# Nanobody mutations at a TIGR01244 family phosphatase

A tyrosine on a β-strand, surrounded by loops and acidic helices, was the landmark of this site on a TIGR01244 family phosphatase from Paracoccaceae. All structures and binding effects described here were computed, and none was tested by experiment.

Target sequence, possibly a single domain: MNIRKVASDIAVSDQLGPKDLPLVRSLGYRSVVCNRPDGESGDQPLFESVQTAAELSDIATRYLPIVSGAPTPDAIDEMRILIRELPKPILLYCRSGARSAMLVEAALAGRSDQ

Starting nanobody: QVQLQESGGGLVQAGGSLRLSCAASGTISRVYLSGWYRQAPGKQREWVAGIYSGGSTGYADFVKGRFTISRDNAKNTVFLQMNSLKPEDTAVYYCNRFYYRRGSTRAPWGKGTQVTVSS

Co-folded model of the target and the binder:
Amino acid sequence: MNIRKVASDIAVSDQLGPKDLPLVRSLGYRSVVCNRPDGESGDQPLFESVQTAAELSDIATRYLPIVSGAPTPDAIDEMRILIRELPKPILLYCRSGARSAMLVEAALAGRSDQ
Amino acid sequence: QVQLQESGGGLVQAGGSLRLSCAASGTISRVYLSGWYRQAPGKQREWVAGIYSGGSTGYADFVKGRFTISRDNAKNTVFLQMNSLKPEDTAVYYCNRFYYRRGSTRAPWGKGTQVTVSS
Repeated sequence: MNIRKVASDIAVSDQLGPKDLPLVRSLGYRSVVCNRPDGESGDQPLFESVQTAAELSDIATRYLPIVSGAPTPDAIDEMRILIRELPKPILLYCRSGARSAMLVEAALAGRSDQ
Repeated sequence: QVQLQESGGGLVQAGGSLRLSCAASGTISRVYLSGWYRQAPGKQREWVAGIYSGGSTGYADFVKGRFTISRDNAKNTVFLQMNSLKPEDTAVYYCNRFYYRRGSTRAPWGKGTQVTVSS
């Protein structure tokens, strides 16, 4: 589990498993967003398993899968809503964190004057 | 409220084909991802295939080109064409849908449709 900060109150990570959520909570994160579609690899935990463990750790979760490297306008708009509404700090993850970082970067573009 | 109903399962010999359908009751606006999952006895539910609102598709590695996901937006229906079926494809198949509402919301699971592949 490799966590990197990408903006104020927002970090990204490689793949999370259910066992990671107690540590994620102890690090202070209040929300997790999954950007990895279920089924990308055979050893990947289903989002539902991560969601269940997060509930036990008092972490809000959302599933916003990104299939390609470039997020769509609709996904970017939805990420903007999640950034506004989710308890902070927010941890996003995919396979390596790269798609999550691109999504956050795109979602924050044009919002710096807010 | 949204309810999903899977159909099209059945008993088929290895090498055969089935076409699964997933209808949603009620209109769901802003569906961004539809998918198929399966669960064999004693195993965890696993992802099979997905289709984004823009038409991009994805498949689990075990599919190996045998299955095709498609949709008919006018009828609010998603399909899974399964060809070259193998005994290890035996499972209950479920569909799923994700839509934008107060963030991201998943429709509740339906009862699924049984697929049984005999050798």

Numbering runs sequentially along each chain rather than by an antibody scheme. Every mutation was in the nanobody, and each trial was compared with the template, the best design up to that point.

## The Tyr63 strand and adjoining loop

Trial 1 changed tyrosine 32 to isoleucine and glycine 103 to arginine, for a large predicted loss. In CDR1, Tyr32 had hydrogen-bonded to the backbone of target Tyr63 and packed against Leu64 and Pro65. In CDR3, Gly103 had only grazed the target's Glu78 helix. Isoleucine has no side-chain hydrogen bond to offer, but no reliable pose emerged to show which mutation mattered.

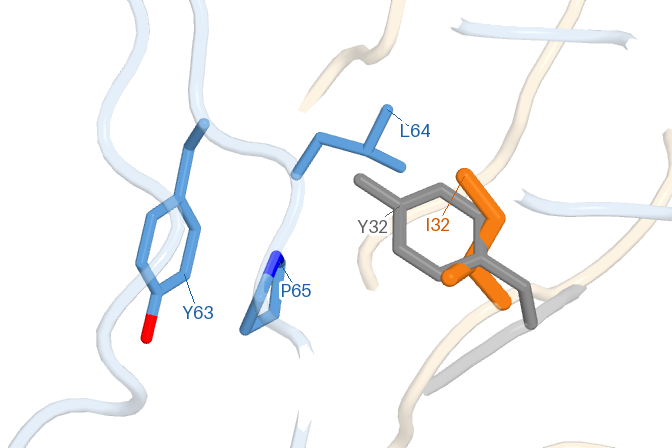
Tyrosine 32 to isoleucine on the earlier pose, with the old side chain gray, the new one orange and target Tyr63, Leu64 and Pro65 blue. Throughout, dashed lines are the polar contacts of just the one model drawn; the text goes by what most predictions agree on, which may be fewer bonds.

Trial 2, glycine 103 to arginine with serine 104 to glycine, was disfavored by the calculation. It removed the serine that had hydrogen-bonded to the backbone of target Tyr63. The variant could not be placed with confidence, leaving the cause open.

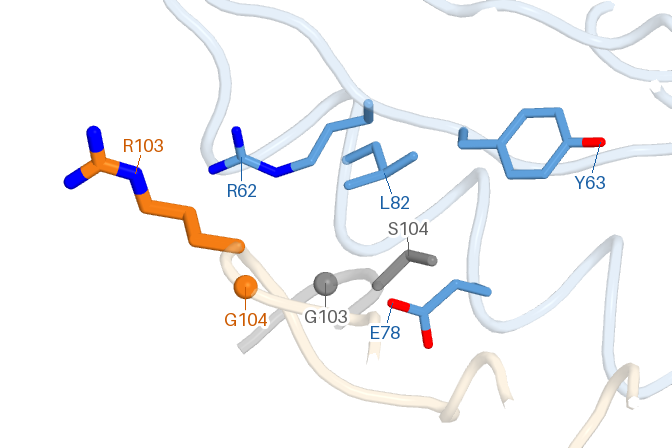
Glycine 103 to arginine and serine 104 to glycine on the earlier pose, near target Arg62, Tyr63, Glu78 and Leu82.

In trial 3, tyrosine 32 to proline and leucine 33 to threonine sharply decreased predicted affinity. The original pair had covered the target from Tyr63 to Pro65. No dependable pose remained, perhaps because smaller side chains covered less and proline constrained CDR1.

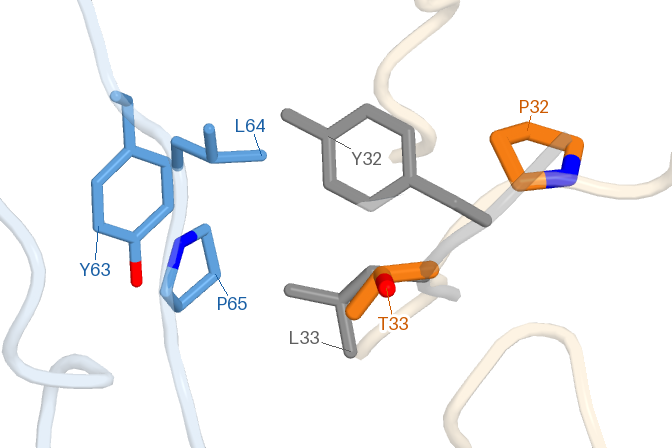
Tyrosine 32 to proline and leucine 33 to threonine on the earlier pose, beside target Tyr63, Leu64 and Pro65.

Trial 4 combined tyrosine 52 to lysine with serine 104 to glycine and gave a predicted gain. In CDR2, Tyr52 had hydrogen-bonded to the backbone of target Pro65 and Ile66 and packed on Pro65 and Val67. Lys52 kept only the Val67 packing. Position 104 traded its bond to target Tyr63 for a backbone hydrogen bond to Glu78.

The pose shifted, with binder Tyr37 reaching target Leu46 and binder Tyr100 reaching Ala75, while binder Tyr32 let go of Tyr63 and Leu64. Glycine's flexibility may have helped CDR3 settle, although neither mutation was tested alone. Both entered the template.

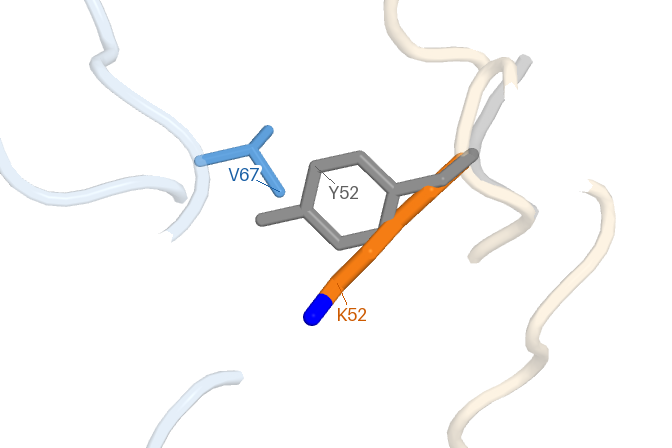
Tyrosine 52 to lysine beside target Val67, with the old binder laid onto the new pose.

## The Glu78 helix and Asp38 loop

Trial 5, tyrosine 100 to leucine and arginine 102 to threonine, was expected to enhance affinity greatly. Tyr100 had packed on target Leu64, Asp74 and Ala75, which leucine only brushed. Thr102 retained arginine's backbone hydrogen bond to target Glu78.

Binder Arg101 gained a salt bridge to target Asp74 and a backbone bond to Glu78, and binder Gly104 paired backbone to backbone with Tyr63. The benefit therefore seemed to come from a better-seated CDR3. Both mutations were carried forward.

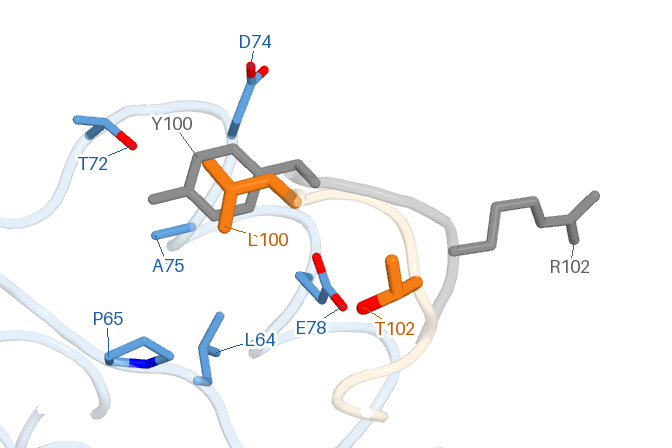
Tyrosine 100 to leucine and arginine 102 to threonine, near target Leu64, Asp74, Ala75 and Glu78.

Trial 6 took glycine 103 to glutamate and arginine 106 to threonine, and was strongly disfavored by the calculation. Gly103 had bonded through its backbone to target Arg62 and Glu78. Arg106 had formed a salt bridge with target Asp38 and lain against Phe47 and Tyr63. The pose became uncertain, plausibly because both mutations made the loop less positive against an acidic surface.

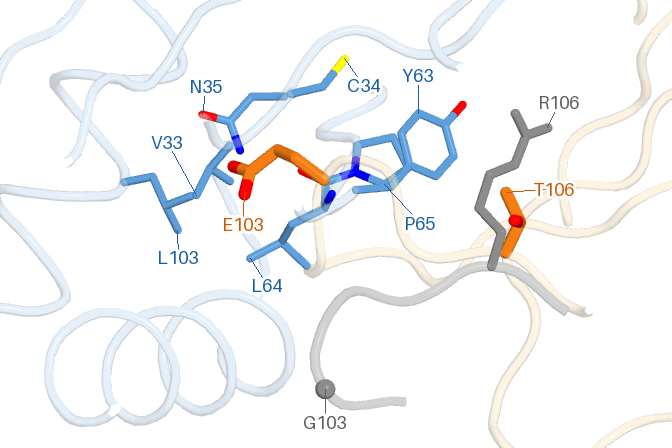
Glycine 103 to glutamate and arginine 106 to threonine on the earlier pose, with target residues including Asn35, Tyr63, Leu64 and Pro65.

Tyrosine 32 to glutamine and glycine 103 to valine, in trial 7, produced a large predicted loss. Tyr32 had been bonded to the backbone of target Pro65 and packed on Pro65 and Val67, whereas glutamine held no lasting contact. Val103 lost glycine's hydrogen bonds, and binder Gly104 lost its bonds to target Tyr63 and Glu78. Valine's β-branch may have distorted the turn.

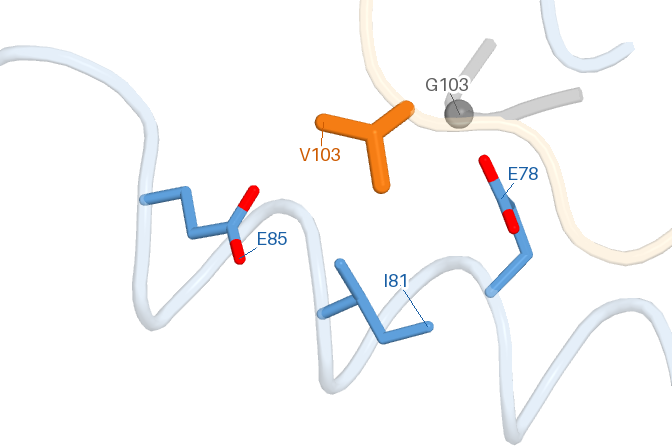
Glycine 103 to valine, near target Glu78, Ile81 and Glu85.

Trial 8, lysine 52 to threonine with arginine 106 to lysine, was expected to reduce affinity. Thr52 still packed on target Val67. Lys106, however, only skimmed target Gln51, giving up the Asp38 salt bridge and the packing on Phe47 and Tyr63. This suggested that charge alone could not replace arginine's longer reach and flat guanidinium group.

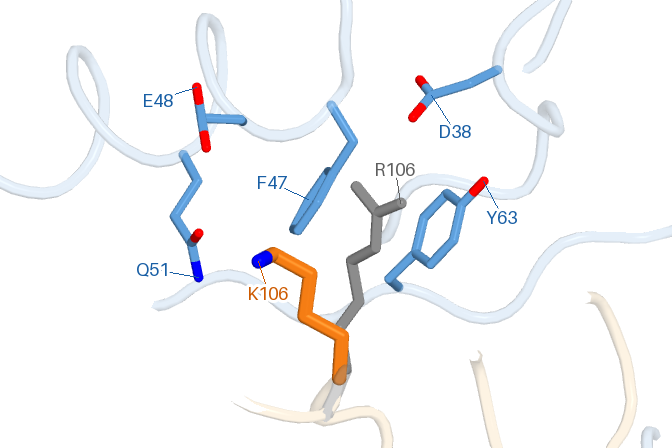
Arginine 106 to lysine, among target Asp38, Phe47, Glu48, Gln51 and Tyr63.

Predicted affinity fell steeply in trial 9, with tyrosine 32 to phenylalanine and glycine 104 to glutamate. No trustworthy pose was found. Phenylalanine lacked the hydroxyl that probably bonded to target Pro65, while glutamate added bulk and negative charge where Gly104 had met target Tyr63 and Glu78.

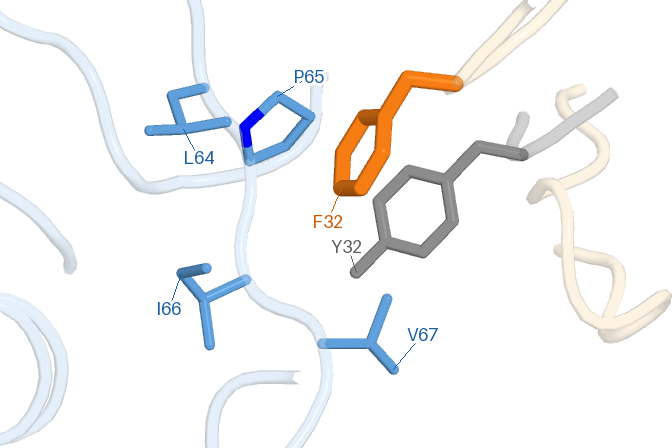
Tyrosine 32 to phenylalanine, beside target Leu64, Pro65, Ile66 and Val67.

Trial 10 changed leucine 100 to tyrosine and glycine 103 to arginine, and predicted affinity increased. The restored tyrosine packed on target Leu64, Asp74 and Ala75, where leucine had sat loosely. Arg103 kept the backbone bonds to target Arg62 and Glu78, lay along Ile81 and formed a salt bridge with Glu85. Binder Phe98 also reached target Leu64.

These contacts apparently outweighed the loss of binder Tyr32's packing on Pro65 and binder Arg101's bridge to Asp74. Arg103 had appeared in both unfavorable opening trials, so its value may have depended on the surrounding residues. Both mutations joined the template.

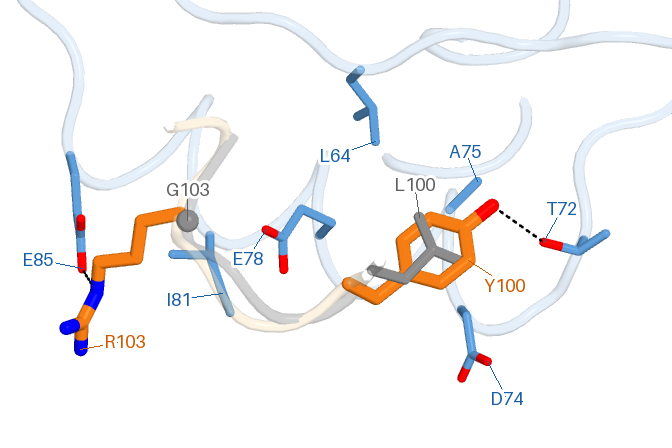
Leucine 100 to tyrosine and glycine 103 to arginine, with target Leu64, Asp74, Ala75, Glu78, Ile81 and Glu85.

In trial 11, arginine 101 to tyrosine and arginine 106 to serine gave what was expected to be a much weaker binder. Arg101 had bonded through its backbone to target Glu78, and Arg106 had bridged to Asp38 and packed on Tyr63. The variant's placement was unreliable, consistent with a need for positive charge and for reach at position 106.

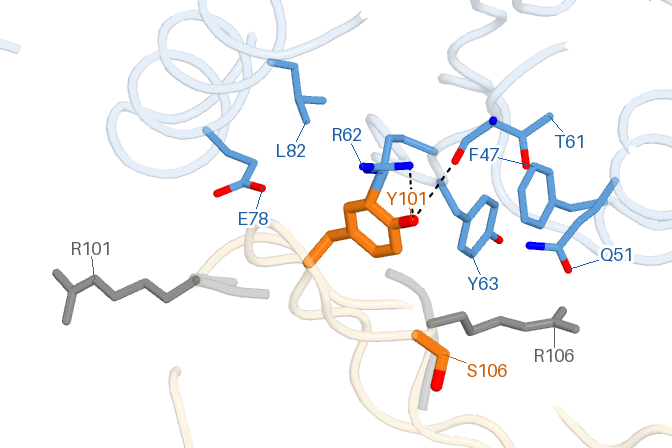
Arginine 101 to tyrosine and arginine 106 to serine, near target Phe47, Gln51, Tyr63 and Glu78.

## The patch around Pro65

Trial 12, phenylalanine 98 to tyrosine and glycine 104 to serine, brought a large predicted loss. Phe98 had rested on target Tyr63, Leu64 and Pro65, and Gly104 had bonded to Tyr63 and Glu78. The complex was not confidently modeled. A hydroxyl may have suited the nonpolar patch poorly, or serine may no longer have fitted the rearranged turn.

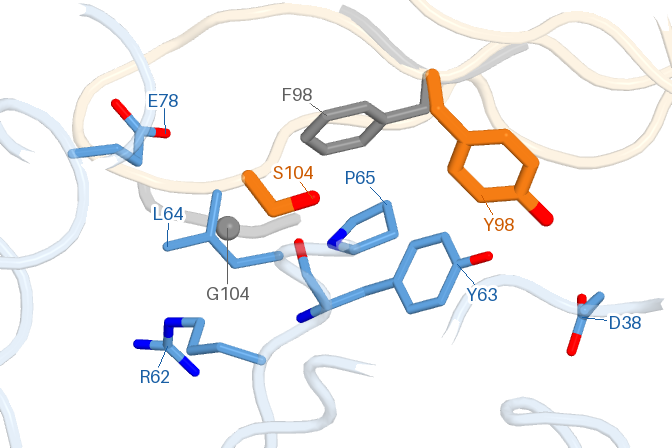
Phenylalanine 98 to tyrosine and glycine 104 to serine on the earlier pose, near target Tyr63, Leu64, Pro65 and Glu78.

The calculation strongly disfavored trial 13, leucine 33 to serine with arginine 101 to serine. Leu33 had packed on target Pro65 and Val67, which a small polar residue would cover poorly. Ser101 also removed a positive charge near target Glu78. Without a credible pose, neither explanation could be checked.

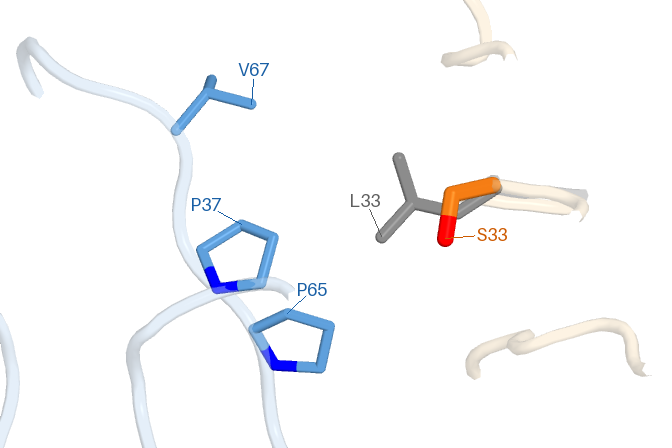
Leucine 33 to serine, beside target Pro37, Pro65 and Val67.

Trial 14 paired leucine 33 to valine with tyrosine 100 to threonine and was expected to reduce affinity sharply. No clear binding position emerged. The shorter, β-branched replacements may have fallen short of target Pro65 and Val67 at position 33, and of Leu64, Asp74 and Ala75 at position 100.

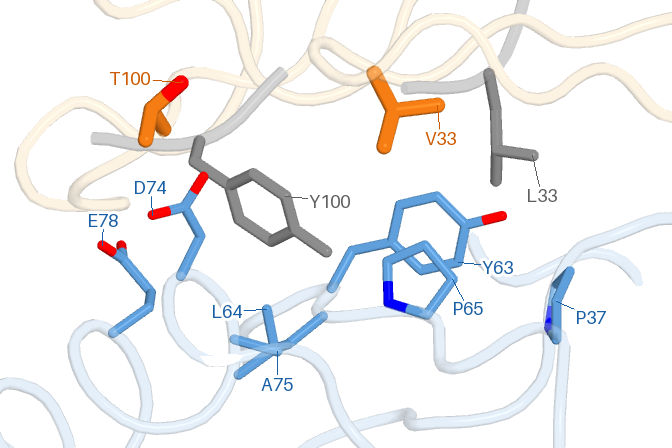
Leucine 33 to valine and tyrosine 100 to threonine, near target Leu64, Pro65, Asp74 and Ala75.

## The CDR3 turn

Arginine 103 to lysine and arginine 106 to glycine led to a large predicted loss in trial 15. The arginines had formed salt bridges with target Glu85 and Asp38, respectively, and the variant's pose was uncertain. Lysine preserved one charge, but glycine could supply neither the Asp38 bridge nor the packing on target Tyr63.

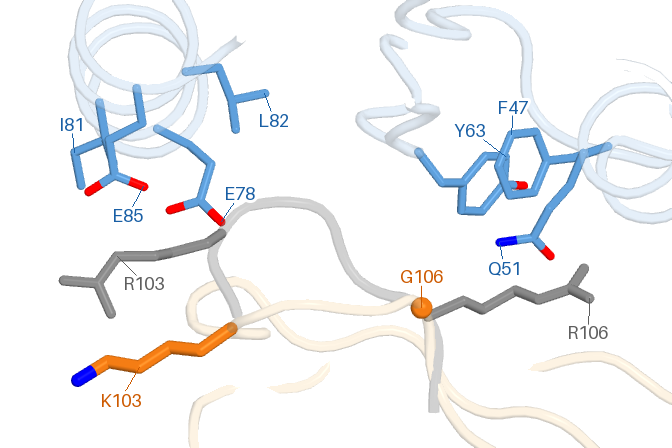
Arginine 103 to lysine and arginine 106 to glycine on the earlier pose, near target Phe47, Tyr63, Ile81 and Glu85.

Trial 16, threonine 102 to arginine and glycine 104 to tyrosine, greatly decreased predicted affinity. The pose shifted, and both positions lost their backbone bonds to the target. Arg102 instead bridged to target Asp74, and Tyr104 packed on Val67. Binder Tyr32 found target Pro37 and Glu40, but binder Leu33 left Pro65 and binder Tyr37 left Asp38. A ring at position 104 probably could not fit the previous arrangement.

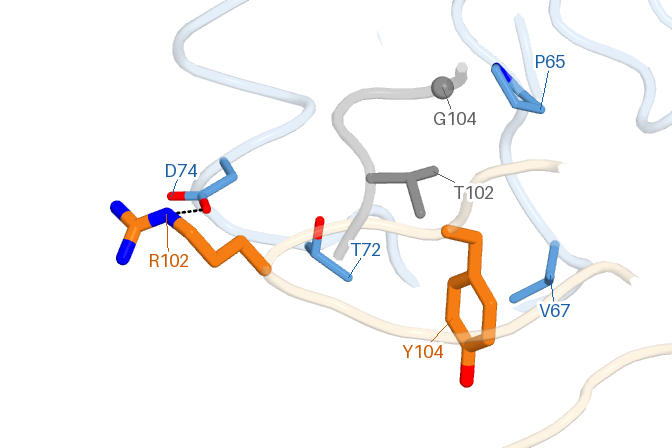
Threonine 102 to arginine and glycine 104 to tyrosine, with the old binder laid onto the new pose near target Pro65, Val67, Thr72 and Asp74.

Trial 17 changed threonine 102 to serine and threonine 105 to proline, and was heavily disfavored by the calculation. Ser102 made no persistent contact, and both it and binder Arg103 lost their backbone bonds to target Glu78. Like threonine, Pro105 touched the target only lightly. Binder Tyr32 regained target Pro65, but binder Phe98 slipped off Leu64 and Pro65, suggesting an altered loop shape.

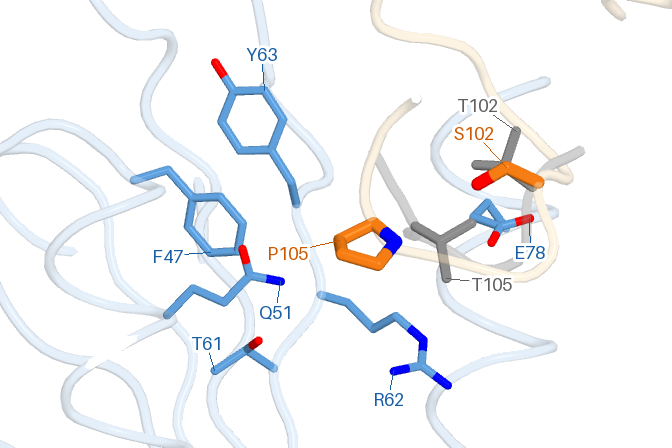
Threonine 102 to serine and threonine 105 to proline, near target Gln51, Arg62, Tyr63 and Glu78.

## The complete interface

The best design came from trial 10. It had a confidently modeled interface and was expected to be a much stronger binder than the start, from which it differed at Lys52, Thr102, Arg103 and Gly104.

Final nanobody: QVQLQESGGGLVQAGGSLRLSCAASGTISRVYLSGWYRQAPGKQREWVAGIKSGGSTGYADFVKGRFTISRDNAKNTVFLQMNSLKPEDTAVYYCNRFYYRTRGTRAPWGKGTQVTVSS

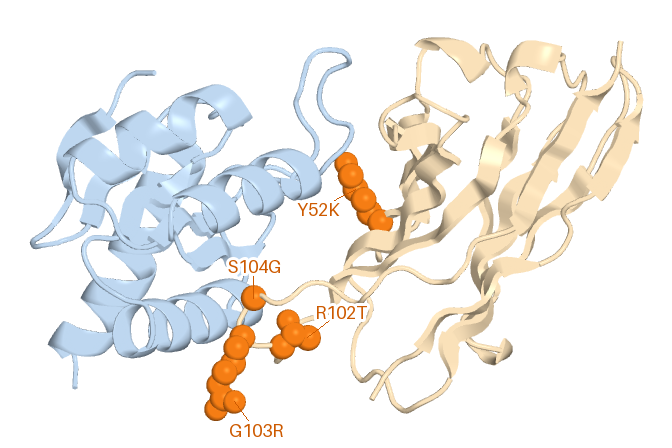
The final complex, with the target pale blue, the nanobody pale orange and side chains differing from the start as orange spheres.

The predictions favored a CDR3 whose backbone, from positions 101 to 104, hydrogen-bonded to target Glu78, with Thr102 in the turn and Gly104 paired with target Tyr63. Binder arginines met the surrounding acids: Arg103 with Glu85, Arg106 with Asp38, Arg30 with Asp74 and Arg45 with Glu48. Large hydrophobic or aromatic side chains at binder positions 33, 98 and 100 covered the target from Tyr63 to Val67 and around Ala75. Framework Tyr37 and Trp47 held the target's Asp38 loop.

Because mutations came in pairs, individual preferences remained inferences. The calculations argued against replacing binder Tyr32 or Arg106, shortening Leu33, putting glutamate or valine at 103 or proline at 105, and adding a side chain at 104 once the turn was seated.